Mutating a minibinder against a Flavobacterium RelE/ParE family toxin

The starting design is an 80-residue minibinder that lays two helices against a mostly helical face of its target, a RelE/ParE family toxin from a Flavobacterium type II toxin-antitoxin system.

Target sequence: MKRKHKFVITATATTDILEAFEYYEFAQSGLGIAFLQSLNLSYQSIDGSPEVYRKVFKNYRQAKLKRYPYVIVYYVKFNEIIVTRVFNTYQNPI

Starting binder: MLTVNVKLDEDGNVKITMSEDPNSPVVKAIKYLVKFFIQAIPSDGSKDKEEVREAVKLLLEIMKKLAERYGEKFEGKIIE

The two are predicted to dock like this:
């Protein structure tokens, strides 16, 4: 589907995502792909209704990944969605 | 042998070219990761070339680790 917002992935969030991919893909071939697919579906949900997700600090919001113990931390600026972290919830309980 | 060249231009645009066996499991994983990485790069003037370069370095490190896990040799570099 065509996105309504421009997604900007910060260097920190990119590192988070690449490390999660490595972890899952090394655990099982194909599992890193499945993680990225789930992440992309979560991006689509955020793009459709970016302001329905819970604020956690100032304008930062959290969206939980389906099936994976990760959260996406982002904020909205004009027509941009700025993803700042994608981190494991076991070490950062919500 | 898996060879990956990443051309990073002055505007922060990235072009990735690979030599590959299309049926290799490691190539399948790498192609998907590349597709996702390219989609994450902003398309307007908000790109920071230095941030993109650091993300590309990490991407190449992960590709190297994946290739090594499957017993394949890997050569990856950034061309600016």
């Amino acid at each position: 589907m065509k996105r309504k917002h421009k997604f900007v992935i910060t260097a920190t969030a990119t590192t988070d995502i690449l490390e999660a991919f490595e972890y899952y893909e090394f655990a099982q071939s194909g599992l890193g792909i499945a993680f990225l697919q789930s992440l992309n579906l979560s991006y689509q949900s955020i793009d459709g209704s970016p302001e329905v997700y819970r604020k956690v600090f100032k304008n930062y919001r959290q969206a939980k990944l389906k099936r994976y113990p990760y959260v996406i931390v982002y904020y909205v600026k004009f027509n941009e969605i700025i993803v700042t972290r994608v981190f494991n919830t076991y070490q950062n309980p919500i | 042998m898996l060879t990956v060249n990443v051309k990073l231009d002055e505007d922060g645009n990235v072009k990735i070219t690979m030599s590959e066996d299309p049926n290799s499991p490691v190539v399948k994983a790498i192609k998907y990761l590349v597709k996702f990485f390219i989609q994450a790069i902003p398309s307007d003037g908000s790109k920071d070339k230095e941030e993109v370069r650091e993300a590309v370095k990490l991407l190449l490190e992960i590709m190297k680790k994946l290739a090594e896990r499957y017993g394949e040799k890997f050569e990856g570099k950034i061309i600016e």

Binder helix 1 sets Y32, L33, F36 and F37 against a largely hydrophobic surface that includes target L18, F21, I33 and L36. Helix 2 runs along target A11, T15, E22 and F26. All structures here are predicted, and the binding outcomes are computed from them rather than measured.

1. The first round makes L33A in helix 1, where the leucine rests on target L18 and F21. The variant's affinity is estimated to be far lower than that of the starting design, which remains the current lead. No reliable binding pose emerges, probably because alanine is too short to cover this hydrophobic patch.

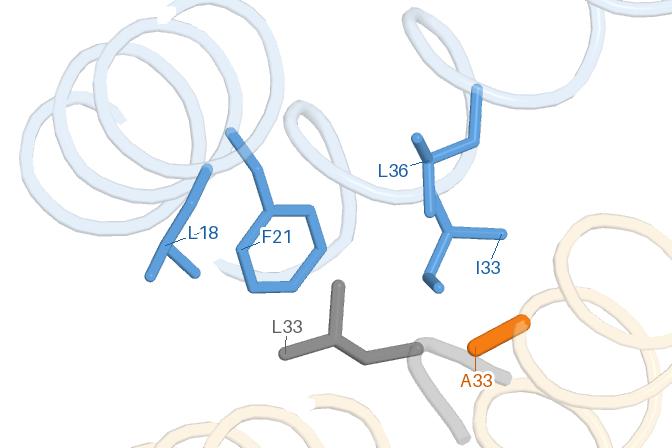
L33A beside target L18, F21, I33 and L36, with the old side chain gray, the new one orange and target residues blue. These views use one predicted model apiece and draw its polar contacts as dashes; only those that persist from model to model count as bonds in the text.

2. A29K/Y32R/I62W/R69L spans both helices. A29 touches target E25, Y32 covers target I33, L36 and Q37, I62 meets target L18, F21 and E22, and R69 hydrogen-bonds to the target backbone at E25 and F26. Against the current lead, predicted binding is much weaker. The binder cannot be placed with confidence. Added charge and bulk may disrupt packing, but no single mutation can be blamed.

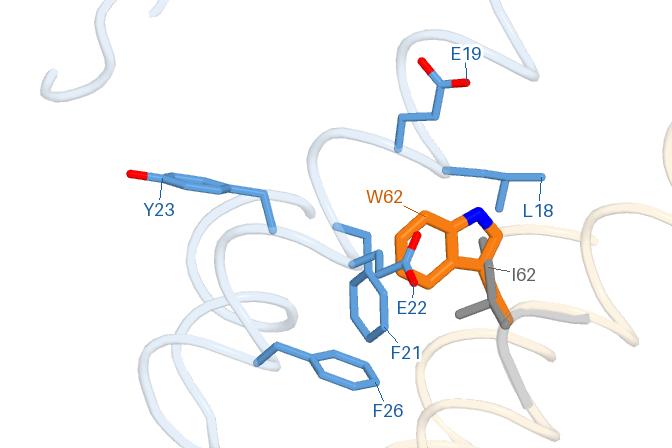
I62W, overlaid on the earlier pose, near target L18, F21, E22 and F26.

3. Y32Q/D44N/K65D/L66Y alters Y32, the salt bridges from D44 to target K6 and from K65 to target E22, and the packing of L66 against target E25 and F26. Carrying these mutations, the binder is predicted to bind far worse than the lead. No dependable pose is found. Repulsion between the new aspartate and target E22 is one possible contributor.

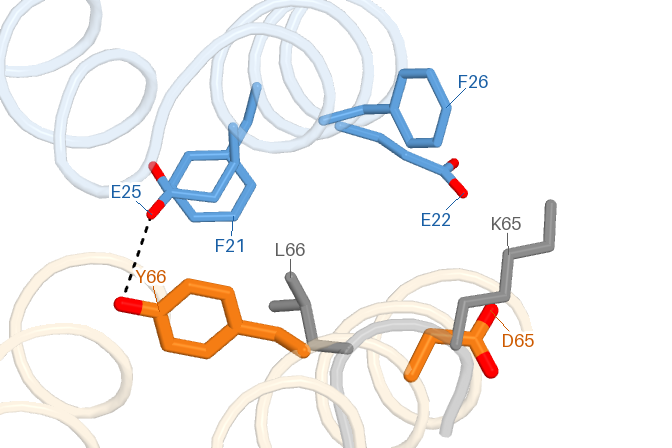
L66Y and K65D with target F21, E22, E25 and F26.

4. K28F/F36L/K65R/L66I revisits K65 and L66 and also changes K28, which grazes target I33, and F36, which sits among target I17, L36, L39 and Y43. With these in place, the binder is expected to bind much worse. Its placement is uncertain. Leucine may underfill the phenylalanine's site, although that change is not isolated.

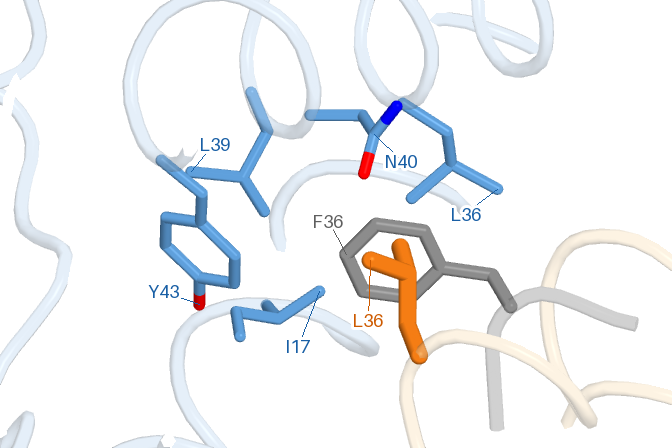
F36L among target I17, L36, L39, N40 and Y43.

5. L58Q replaces a helix 2 leucine lying against target T15 and L18. Estimated affinity is close to that of the lead, and the mutation is not kept. Glutamine retains both contacts and hydrogen-bonds to T15, while binder Y70 loses its hydrogen bond to target S29. The neighboring threonine hydroxyl probably helps position 58 tolerate a polar group.

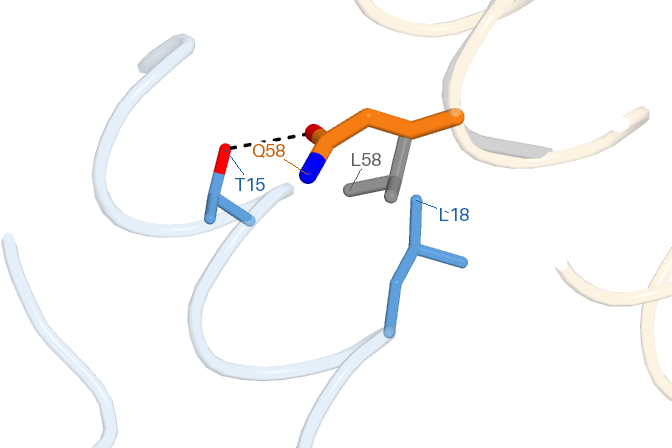
L58Q beside target T15 and L18.

6. F36Q changes only the helix 1 ring that contacts target I17, L36, L39 and Y43. Relative to the lead, computed binding is weaker. Glutamine reaches target L36 alone, suggesting that a flexible amide cannot replace a broad nonpolar ring at this site.

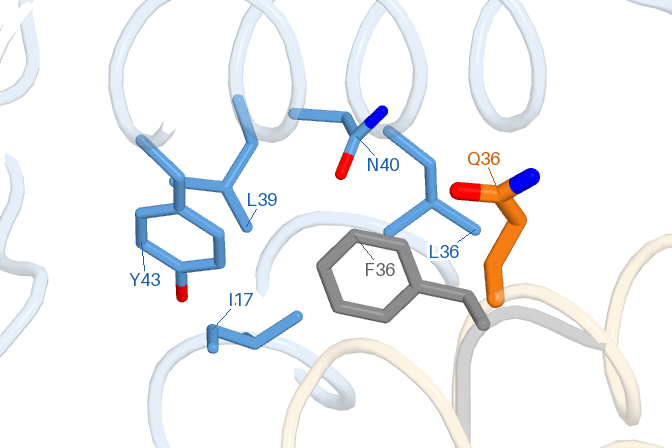
F36Q with target I17, L36, L39, N40 and Y43.

7. Y70K replaces the helix 2 tyrosine that hydrogen-bonds to target S29. Carrying it, the binder is predicted to bind better and becomes the current lead. K70 makes no persistent target contact, but binder R69 gains a salt bridge to target E25 and packing against S29, while losing its backbone hydrogen bond to target F26. The benefit may come from this rearrangement or from extra positive charge near an acidic surface.

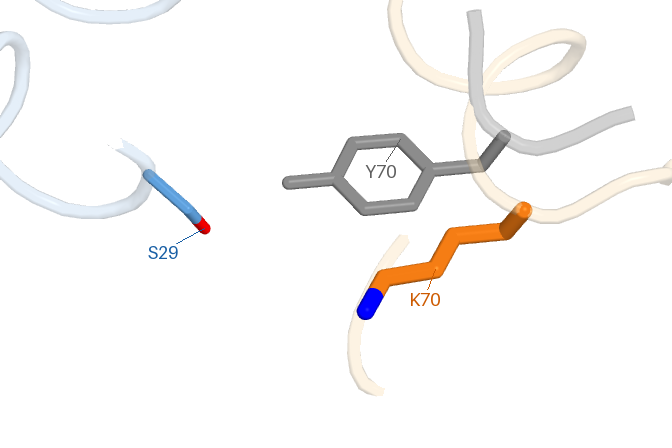
Y70K near target S29.

8. A40Q enlarges a helix 1 alanine that touches target I9 and T14 in the new lead. With it in place, the binder is expected to bind about the same, so alanine stays. Glutamine keeps only the I9 contact. Gains elsewhere, including a hydrogen bond from binder K47 to the target I9 backbone, may offset losses such as the bonds from binder R69 to target E25.

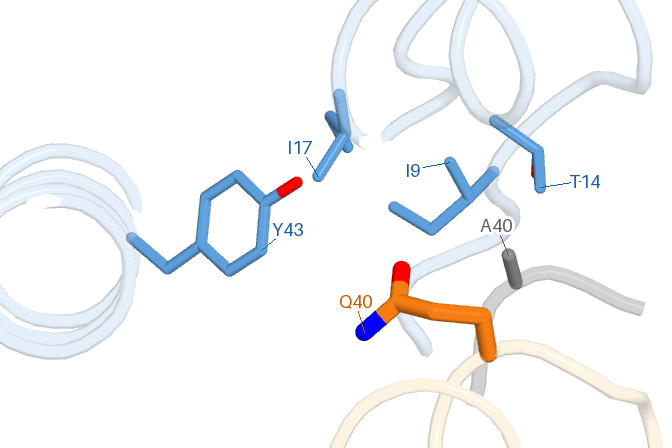
A40Q with target I9, T14, I17 and Y43.

9. L33N/F36L/L58I/I62L changes L33, now resting on target F21, and F36, on target L36 and L39, along with two helix 2 residues that share target L18. Affinity is estimated to be far below the lead's, and no convincing pose forms. A polar asparagine at 33 and a smaller residue at 36 are plausible causes, consistent with rounds 1 and 6.

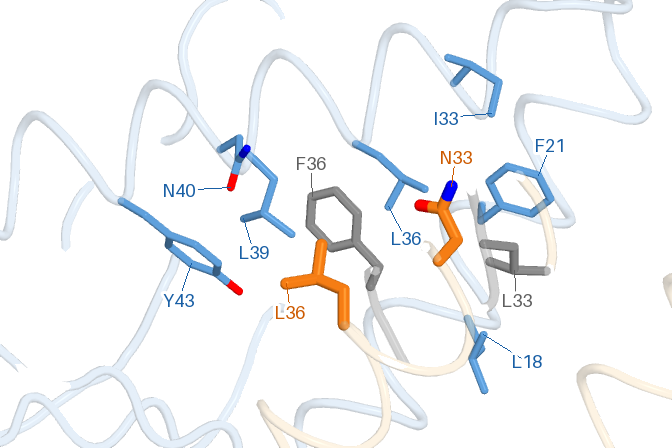
F36L and L33N, overlaid on the earlier pose, near target L18, F21, L36, L39 and Y43.

10. Y32E/L66V replaces the tyrosine lying on target I33 and L36 and the leucine on target F26. Against the lead, modelled binding is much weaker. The binder shifts, leaving E32 on target I33 and V66 on target E25, and binder R69 loses its bonds to E25. A carboxylate probably suits the nonpolar patch poorly, though the shorter valine may also contribute.

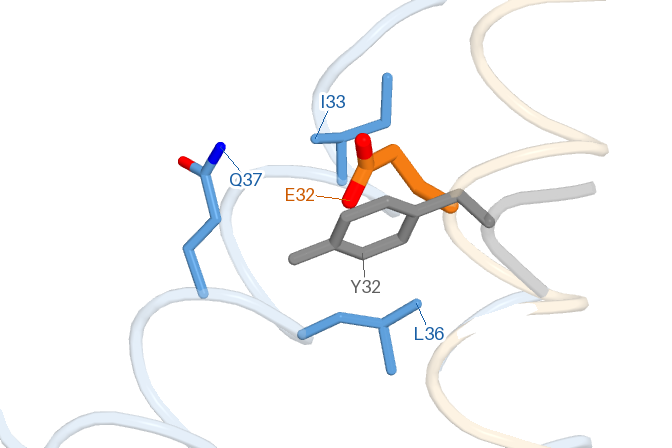
Y32E beside target I33, L36 and Q37.

11. K65R/R69K swaps two basic helix 2 residues that both lean on target F26 and form salt bridges with target E22 and E25, respectively. Carrying the pair, the binder is predicted to bind better, and both join Y70K in the lead. R65 preserves the lysine's contacts, while K69 gives up E25 and hydrogen-bonds to the F26 backbone. Packing also adjusts, with binder L66 replacing I62 on target F21 and binder Y32 reaching target Q37. The overall fit may improve, but neither mutation can be credited alone.

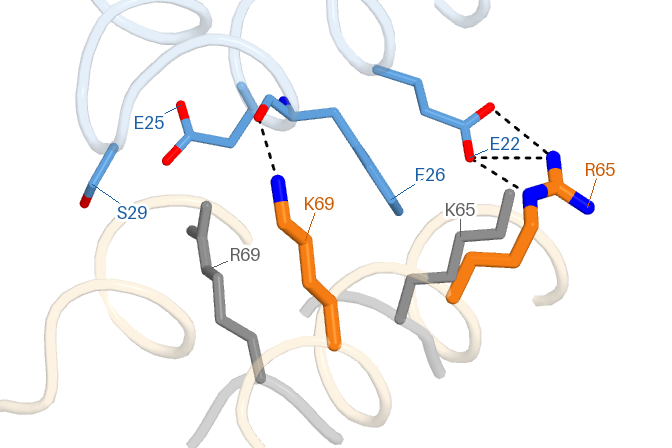
R69K and K65R with target E22, E25, F26 and S29.

12. S24E alters a binder loop residue with no lasting target contact. With it in place, the binder is expected to bind much as the lead does, and it is not adopted. Glutamate also stays clear of the target, which probably explains the neutral result.

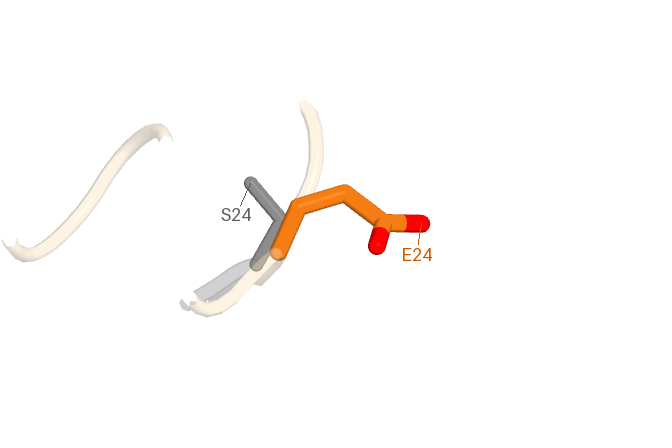
S24E, with no target residue close enough to draw.

13. F36V/I62H replaces the ring seated among target I17, L36, L39, N40 and Y43 and the isoleucine on target L18 and E22. Estimated affinity is far lower than the lead's, with no trustworthy pose. Valine likely leaves the ring's site underfilled, and histidine may fit poorly beside target L18.

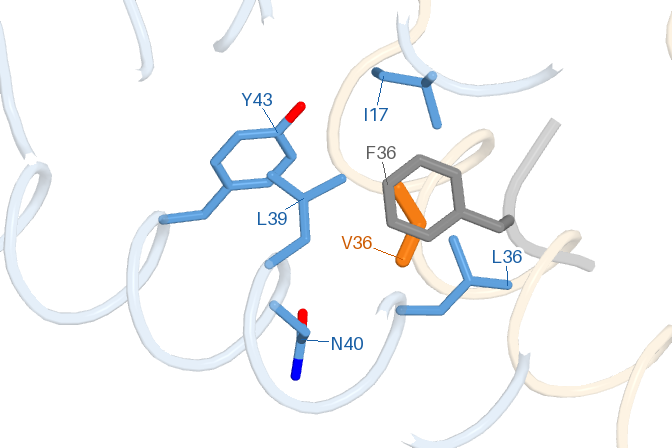
F36V among target I17, L36, L39, N40 and Y43.

14. K28F/F37L changes two helix 1 residues, K28 on target I33 and F37 on target T14 and L18. Compared with the lead, predicted binding is much weaker. F28 still touches I33, L37 keeps only L18, and binder L66 leaves target F21. These modest changes do not explain so large a drop.

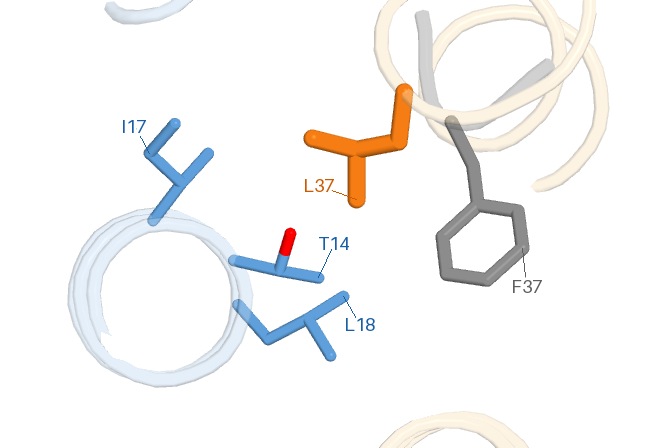
F37L beside target T14, I17 and L18.

15. F37W/A55L/L58K/I62V remodels the residues around target L18. F37 also touches target T14, A55 only brushes T14 and L18, L58 also meets target T15, and I62 also meets target E22. Carrying all four mutations, the binder is predicted to bind better and becomes the lead. W37 stays on L18, L55 packs against target A11 and T14, K58 hydrogen-bonds to T15, and V62 retains only E22. Larger side chains at 37 and 55 may compensate for L18 contacts lost at binder positions 58, 59 and 62, though individual contributions are unresolved.

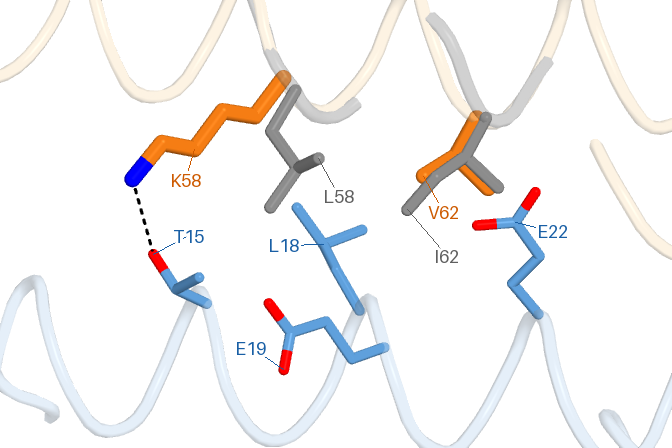
L58K and I62V with target T15, L18, E19 and E22.

16. K28A/F36E/K58E/R65F changes K28, which skims target I33, F36 in its hydrophobic site, K58, bonded to target T15, and R65, paired with target E22. With these in place, the binder is expected to bind far worse, and the lead stands. No reliable pose results. Putting a carboxylate among nonpolar residues and removing the E22 salt bridge are both likely costs.

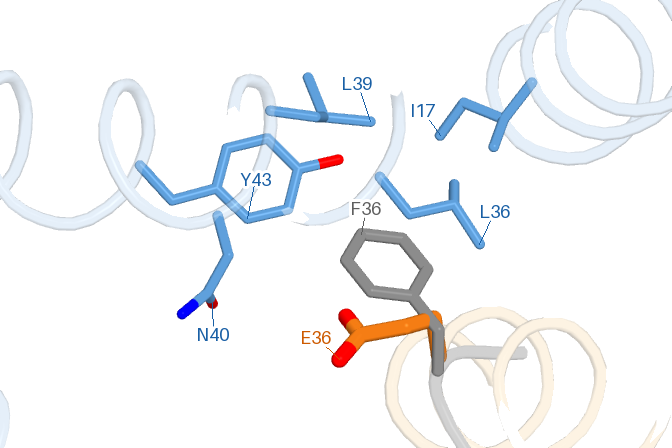
F36E, overlaid on the earlier pose, among target I17, L36, L39, N40 and Y43.

The best design comes from round 15 and carries F37W/A55L/L58K/I62V/K65R/R69K/Y70K. It has a confidently modelled interface and is predicted to bind far better than the starting design.

Final binder: MLTVNVKLDEDGNVKITMSEDPNSPVVKAIKYLVKFWIQAIPSDGSKDKEEVRELVKKLLEVMKRLAEKKGEKFEGKIIE

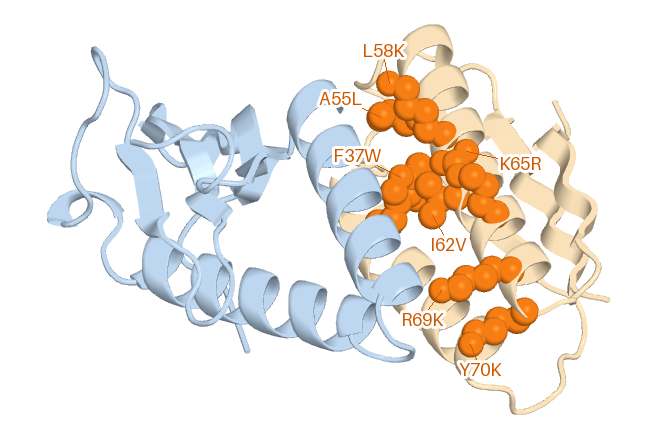
The final complex, with the target pale blue, the binder pale orange and side chains that differ from the start as orange spheres.

For this target, the predictions favor a hydrophobic center on binder helix 1, with leucine at 33 against target L18 and F21, and phenylalanine at 36 among target I17, L36, L39 and Y43. Single mutations support both choices. Combined mutations suggest keeping tyrosine at 32 over target I33 and L36, an aromatic residue at 37 on target L18, and leucines at 55 and 66.

Around that center, the predictions favor complementary polar groups: binder D44 opposite target K6, arginine at 65 opposite target E22, lysine at 69 by the target F26 backbone, and lysine over tyrosine at 70. Position 58 accepts a long polar side chain that can bond to target T15. The predictions disfavor smaller or polar residues at 33 and 36 and, less certainly, a charge at 32 or the loss of the positive charge at 65.